# Antibody Fv variants against a bacterial cold shock domain-containing protein

Target, a bacterial cold shock domain-containing protein: MATSTIRTRGVVKWYDPRKGYGFITRQGAPQVFLHYSKLKSDFVPDIKAGDEVEFLCEQTGKGPVAHNVKLIHH

Starting Fv, with heavy and light chains each numbered sequentially: VH: QVQLVQSGAEVKKPGSSVKVSCKASGYIFTSARISWVRQAPGQGLEWIGGIFTNSGAANYNAKFQGRVTITVDKSTTTAYMELSSLRSEDTAVYFCARQGLGDDDLGADVWGQGTTVTVSS VL: DIQMTQSPSSLSASVGDRVTITCKASQSVFDFLAWYQQKPGKAPKFLIYADGYRGSGVPDRFSGSGSGTDFTLTISSLQPEDFATYFCQQTFLTFSTFGQGTKLEIK

Modelled complex:
Amino acid sequence: MATSTIRTRGVVKWYDPRKGYGFITRQGAPQVFLHYSKLKSDFVPDIKAGDEVEFLCEQTGKGPVAHNVKLIHH
Amino acid sequence: QVQLVQSGAEVKKPGSSVKVSCKASGYIFTSARISWVRQAPGQGLEWIGGIFTNSGAANYNAKFQGRVTITVDKSTTTAYMELSSLRSEDTAVYFCARQGLGDDDLGADVWGQGTTVTVSS
Amino acid sequence: DIQMTQSPSSLSASVGDRVTITCKASQSVFDFLAWYQQKPGKAPKFLIYADGYRGSGVPDRFSGSGSGTDFTLTISSLQPEDFATYFCQQTFLTFSTFGQGTKLEIK
């Protein structure tokens, strides 16, 4: 499966900055694995539960994985 | 070309501190992580810590927590590792390495030449 | 902490042999695992990532496989320049760890 070229949105369910991973929830879709390597390098590793993000989603054998994750500021 | 150049060898007494520099060139400094790794004589590689160069957020091996500080200076594209309260067992070669950020690029693909730190009375 | 255990600690082999080095993680690191080669007096050289991403200039006789806790580096036909020490590294957590190394010697 290829990574989608369409950016999607979700909300950080949890993220542990000491360990460097977490999950993103989406309405009506499975949760998405978030790894620190997929954050844009210009983000401070201060992503936390409740933050809204946009990302490219890759379907993998282990479930969906986020790529090119950006924090959405309001 | 991508390059990491470290400061020169150091001879230190127990209880003192050492600060090793790592000057990066040939790439966008804030696009990658810098890791610090040491190797005692005849021993394997030991990860000390790493720093996200854009944010300055650092993570440390628990063994070194409280004795090590890793920092960056973006204006000179230089990373630093300072180890305090030195002991003889801190005698090692200290390396900096560029560790990629990106989908499949987490390898430490560029290494400094190493800095020998000798701790002796 | 995630501990990385390599097997064997050392091994002797002849030019042309197929060599397998394993790395076991104390908990799943998914596919976030890198392999390095180091020759005496030199900095380590990145070889290959577990997903098959090969470092620049690394020959195709080097291959990596595995996921979760069990990983393998294979050299399909050993060359004289391959005698070195090999390390694995988990890159899953922000605080990384290396295996203890595997020394590959000429028989």

Every gain, loss and neutral effect described here is a computational estimate, and the structures are likewise computed rather than measured.

1. Light Phe32→Arg replaces a CDR-L1 ring that rests against target Phe33 and His35. As a result, predicted affinity decreases, and the starting Fv remains the current lead. The variant cannot be placed reliably on the target; a flexible, charged side chain is probably a poor substitute beside these two rings.

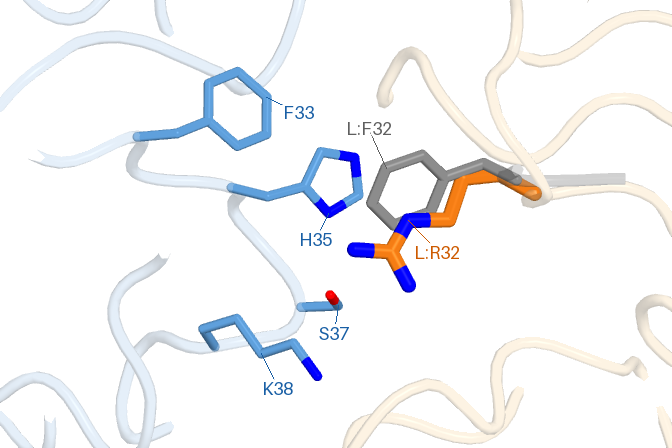
Light Phe32→Arg, with the old side chain gray, the new one orange, and target Phe33, His35, Ser37 and Lys38 blue. These views use one predicted model apiece and draw its polar contacts as dashes; only those that persist from model to model count as bonds in the text.

2. Light Phe32→Asp exchanges the same ring for a short acid. This is a predicted setback for binding. Aspartate only grazes target His35, and heavy Asn54 loses its hydrogen bond to the target Asp42 backbone. With both charges faring worse, aromatic packing is likely what counts here.

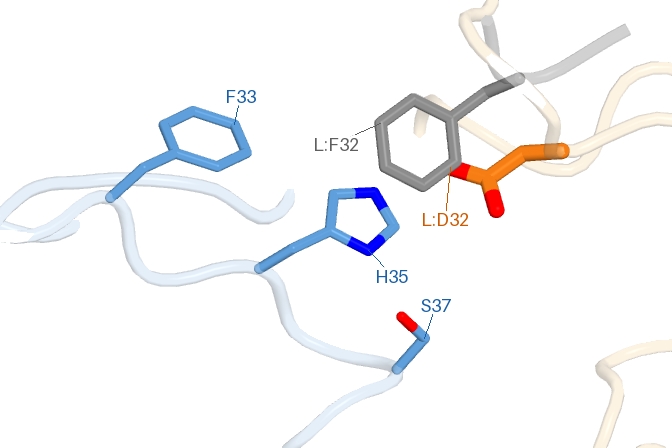
Light Phe32→Asp beside target Phe33, His35 and Ser37.

3. Heavy Leu106→Gly + light Asp31→Trp changes a CDR-H3 leucine lying against target Ser37 and a CDR-L1 aspartate that just reaches target Lys62. Of the current lead and this variant, the better predicted binder is the variant, and both replacements are carried forward. Tryptophan covers target Lys62 and Val65, while glycine skims target Tyr36 and Ser37. Heavy Leu101 now meets target Ser37, and the heavy Gly102 and Asp104 backbones gain hydrogen bonds to target Asn68 and Ser37 respectively, though light Phe92 leaves target Phe33. Added nonpolar contact and a better-seated CDR-H3 may both help; their shares cannot be separated.

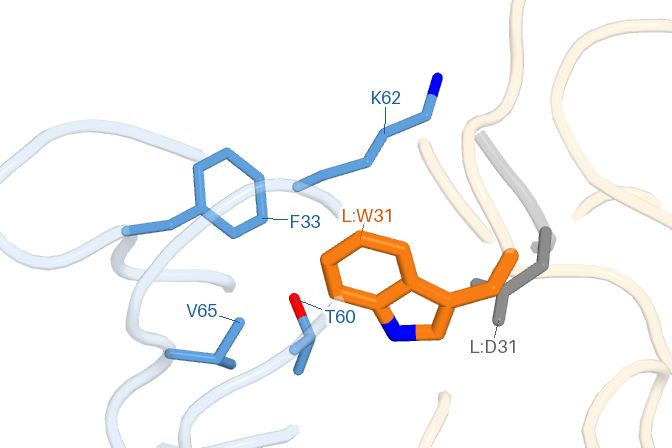
Light Asp31→Trp among target Phe33, Thr60, Lys62 and Val65.

4. Heavy Gly102→Asn adds a side chain where the CDR-H3 backbone hydrogen-bonds to the backbone of target Ser37, Leu39 and Asn68. In the predictions, the variant seems to bind about as strongly as the current lead, which is kept. Those bonds give way to a faint contact with target Lys40, and heavy Leu101 leaves target Ser37 and Ser41. Heavy Asp103 settles against target His67, which may partly compensate.

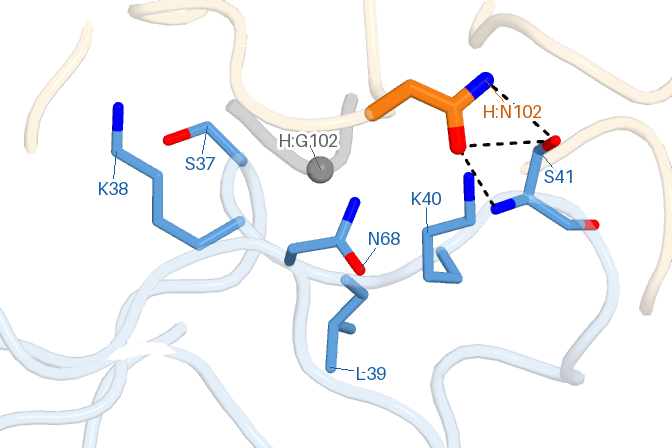
Heavy Gly102→Asn with target Ser37 through Ser41 and Asn68.

5. Light Phe30→Leu shrinks a CDR-L1 residue that leans on target Lys62. Versus the current lead, this design is predicted to bind better and takes its place. Leucine contacts target Phe33 instead, plausibly a better hydrophobic partner, while light Trp31 still covers target Lys62.

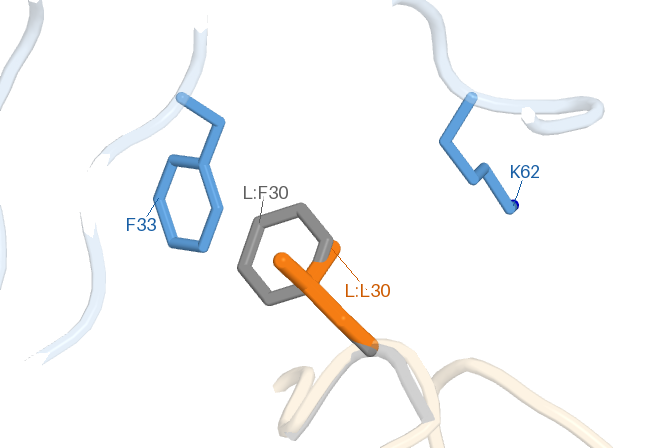
Light Phe30→Leu near target Phe33 and Lys62.

6. Heavy Phe52→Ile + light Leu93→Tyr alters a CDR-H2 ring touching target Tyr36 and Val44 and a CDR-L3 leucine touching target Lys19. With this pair, computed affinity falls. Tyrosine reaches both target Lys19 and Tyr21, but isoleucine makes no lasting contact. Losing the heavy-chain ring may outweigh the gain, although neither replacement is tested alone.

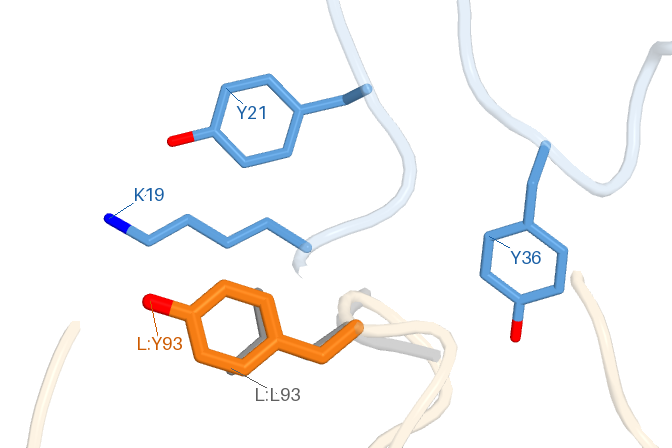
Light Leu93→Tyr with target Lys19, Tyr21 and Tyr36.

7. Light Phe92→Val + light Leu93→Asp changes neighbours in CDR-L3. The phenylalanine sits against target Tyr21 and bonds through its backbone to target His35; the leucine lies along target Lys19. The pair is a large setback for modelled binding. These contacts all persist, and aspartate adds a salt bridge to target Lys19, so the contacts alone do not explain the drop. Smaller side chains may bury too little nonpolar surface.

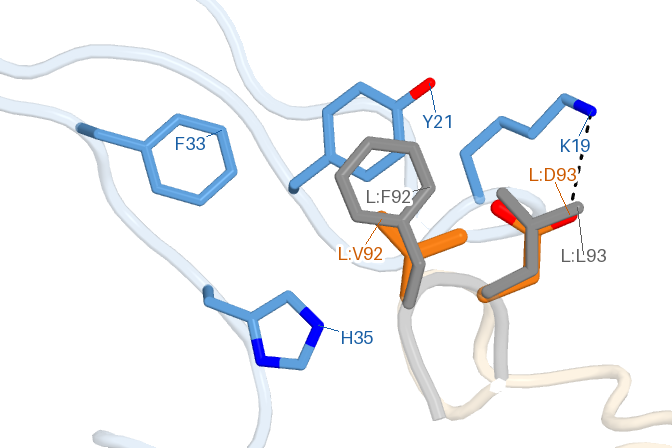
Light Phe92→Val + light Leu93→Asp beside target Lys19, Tyr21, Phe33 and His35.

8. Light Thr91→Met lengthens a CDR-L3 residue whose backbone hydrogen-bonds to target His35 and Tyr36. Of the two designs, the current lead is by far the better predicted binder. No dependable bound structure emerges for the variant. Threonine may support the loop shape that presents those bonds.

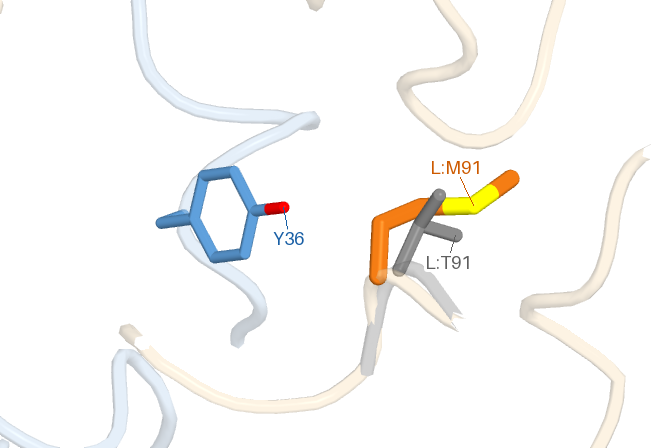
Light Thr91→Met laid onto the earlier design's pose, near target Tyr36.

9. Light Thr91→Asp puts an acid of similar size at this backbone contact with target His35 and Tyr36. The variant is expected to bind far less strongly than the current lead. Of its two bonds, only that to target Tyr36 survives. Heavy Gly102 and Asp104 also lose their bonds to target Asn68 and Ser37 respectively, while heavy Asp103 gains one to target Asn68, suggesting a disturbance that spreads into CDR-H3.

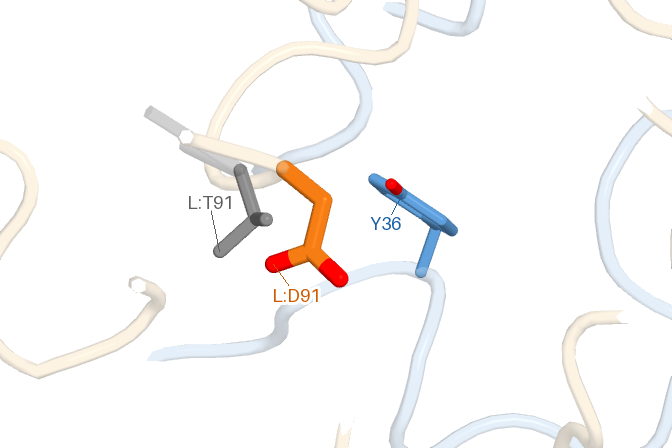
Light Thr91→Asp beside target Tyr36.

10. Heavy Asn59→Trp enlarges a CDR-H2 residue that brushes target Pro17 and Arg18. Versus the current lead, it is modelled to bind far worse. Tryptophan makes only glancing contact with target Pro17 and Val44, and heavy Leu101 loses touch with target Ser41. The bulk may shift the fit, but these small changes hardly explain so large a loss.

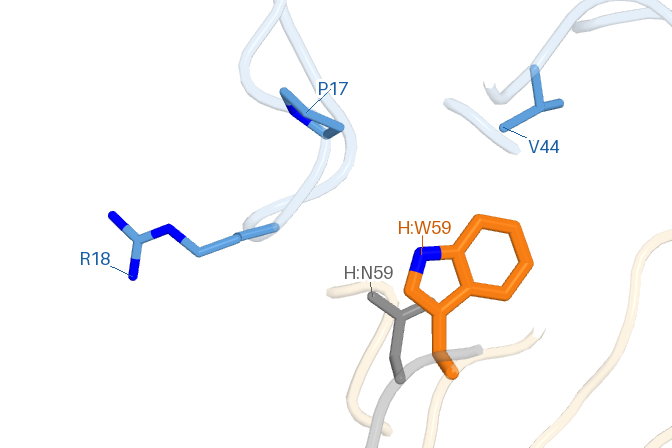
Heavy Asn59→Trp near target Pro17, Arg18 and Val44.

11. Heavy Asn54→Leu + heavy Gly102→Pro replaces a CDR-H2 asparagine lightly touching target Ser41 and Asp42, and the glycine bonded to target Ser37, Leu39 and Asn68. As a result, predicted affinity drops sharply. Leucine merely grazes target Asp42, and proline target Ser37. Heavy Asp103 picks up contacts with target Ser37, His67 and Asn68, while heavy Leu101 leaves target Ser41. Rigid and lacking an amide hydrogen, proline probably cannot reproduce glycine's backbone pairing, though either replacement could be responsible.

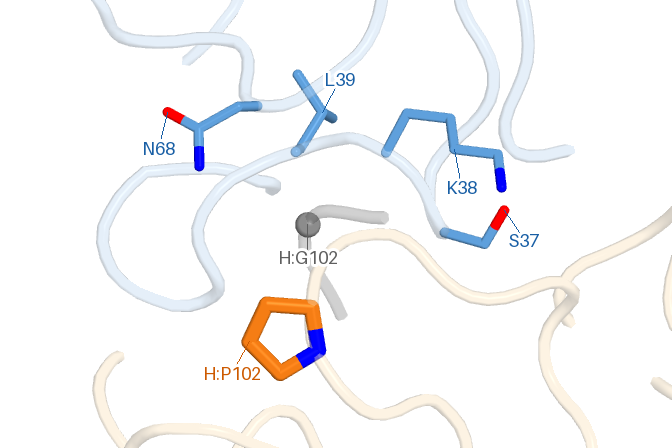
Heavy Gly102→Pro with target Ser37, Lys38, Leu39 and Asn68.

12. Light Thr94→Trp replaces a CDR-L3 threonine that hydrogen-bonds to the backbone of target Arg18 and Lys19 and nestles against target Tyr36. Introduced into this binder, it is a major predicted setback. The variant's placement is uncertain, but tryptophan lacks the hydroxyl that bonds to target Arg18 and may also be too large.

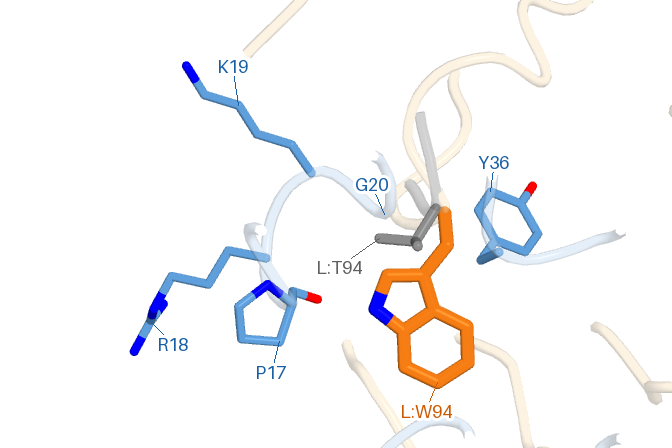
Light Thr94→Trp with target Pro17 through Gly20 and Tyr36.

13. Heavy Gly102→Glu brings an acid to the backbone pairing with target Ser37, Leu39 and Asn68. Between the two, the better computed binder is the current lead. Glutamate forms a salt bridge with target Lys40 and a hydrogen bond to the target Ser41 backbone, but the original pairing disappears. Since asparagine loses that pairing without a net penalty, repulsion from nearby target Asp42 may be the difference.

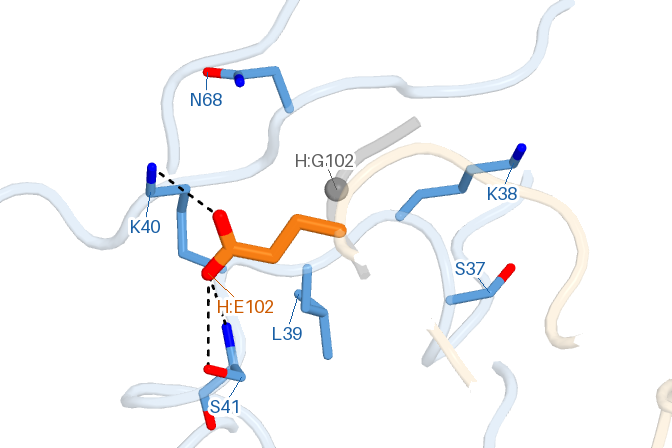
Heavy Gly102→Glu with target Ser37 through Ser41 and Asn68.

14. Heavy Gly100→Arg puts a long, basic side chain on a CDR-H3 residue in marginal contact with target Ser37. By prediction, the variant seems to bind more strongly, and it becomes the current lead. The contact stays marginal, leaving the gain unexplained. An indirect effect on the shape or charge of this acidic loop is possible.

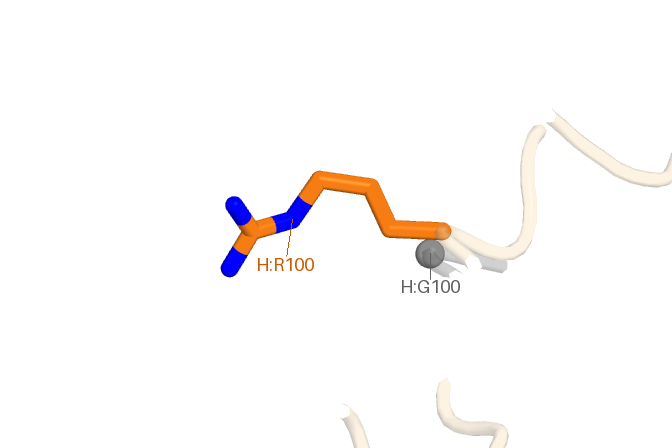
Heavy Gly100→Arg, with no target residue close enough to be drawn.

15. Light Thr91→Phe places a ring on the residue whose backbone bonds to target His35 and Tyr36. Against the current lead, it is predicted to bind much worse. Both bonds remain and heavy Gln99 gains one to target Tyr36, but heavy Asp104 loses its bond to target Ser37. Together with methionine and aspartate, this suggests that a small, uncharged side chain here helps CDR-L3 and CDR-H3 fit together.

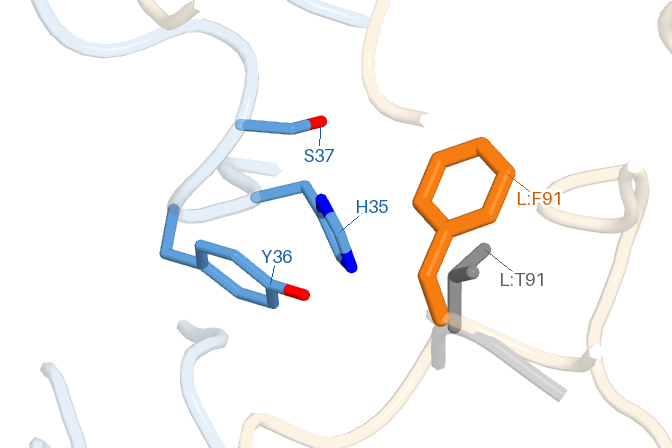
Light Thr91→Phe beside target His35, Tyr36 and Ser37.

16. Heavy Asn54→Asp turns an amide, hydrogen-bonded to the target Ser41 backbone in the current lead, into an acid. As a result, modelled affinity decreases. Aspartate touches target Ser41 without the bond, probably because it cannot donate a hydrogen to a backbone carbonyl.

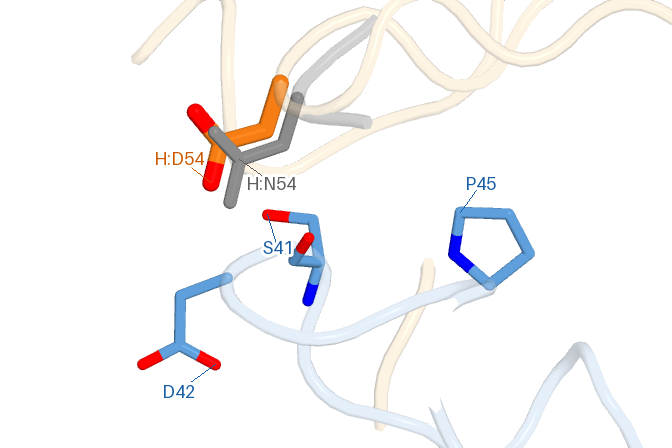
Heavy Asn54→Asp near target Ser41, Asp42 and Pro45.

17. Light Thr94→Asp puts a charge where threonine meets target Tyr36 and the backbone of target Arg18 and Lys19. This is a severe setback for predicted binding, and no reliable complex is obtained. As with tryptophan, the likely cost is losing a compact side chain that offers both a hydroxyl and a methyl group.

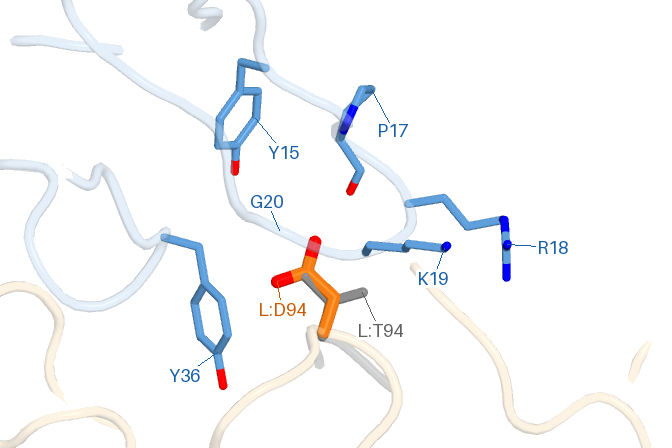
Light Thr94→Asp laid onto the earlier design's pose, with target Tyr15, Pro17 through Gly20 and Tyr36.

18. Heavy Asn54→Val + heavy Asp104→Glu changes the amide bonded to target Ser41 and a CDR-H3 acid whose backbone bonds to target Ser37 and Lys38. Of the two designs, the better predicted binder is the current lead. Glutamate keeps the backbone bonds, whereas valine only rests against target Ser41. The missing amide bond is the likelier cause, consistent with design 16, though glutamate may contribute.

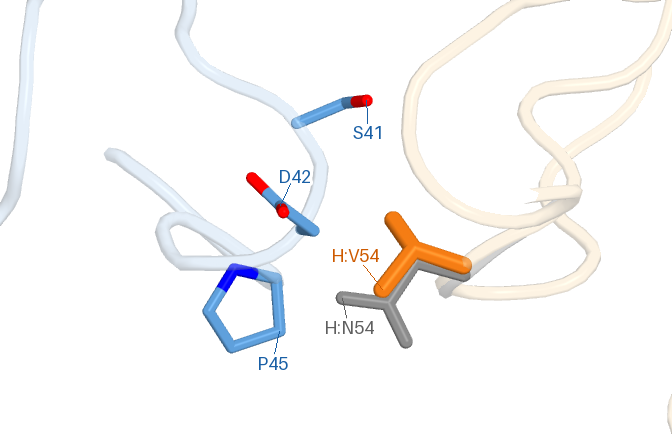
Heavy Asn54→Val near target Ser41, Asp42 and Pro45.

The best overall is design 14, carrying heavy Gly100→Arg + heavy Leu106→Gly + light Phe30→Leu + light Asp31→Trp. It is predicted to bind far better than the starting Fv, with a confidently modelled interface.

Final Fv: VH: QVQLVQSGAEVKKPGSSVKVSCKASGYIFTSARISWVRQAPGQGLEWIGGIFTNSGAANYNAKFQGRVTITVDKSTTTAYMELSSLRSEDTAVYFCARQRLGDDDGGADVWGQGTTVTVSS VL: DIQMTQSPSSLSASVGDRVTITCKASQSVLWFLAWYQQKPGKAPKFLIYADGYRGSGVPDRFSGSGSGTDFTLTISSLQPEDFATYFCQQTFLTFSTFGQGTKLEIK

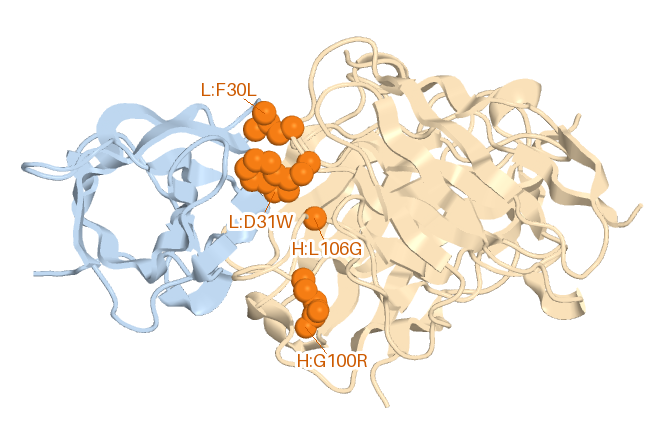
The final complex, with the target pale blue, the binder pale orange and side chains that differ from the start as orange spheres.

Against this target, the predictions favor hydrophobic CDR-L1 side chains over the exposed strands: light Leu30 and Phe32 at target Phe33 and His35, and light Trp31 at target Val65 and the nearby loop residue Lys62. They also favor keeping heavy Phe52 at target Tyr36, light Phe92 at target Tyr21 and light Leu93 at target Lys19, although these, like light Trp31, are tested only in pairs.

Among polar contacts, they favor threonine at light 91 and 94, where every replacement tried is very costly, and a hydrogen-bond donor, asparagine, at heavy 54. CDR-H3 follows target Ser37 to Leu39 largely through its backbone, with heavy Asp103 bonded to target His67 and heavy Asp105 paired with target Lys38. That loop does best with arginine at heavy 100, glycine or asparagine at heavy 102 and, alongside light Trp31, glycine at heavy 106. The predictions argue against charge at light 32, bulk at heavy 59, and acids at heavy 54 or 102; neither design that sets an acid against target Lys19 or Lys40 improves, despite the new salt bridge.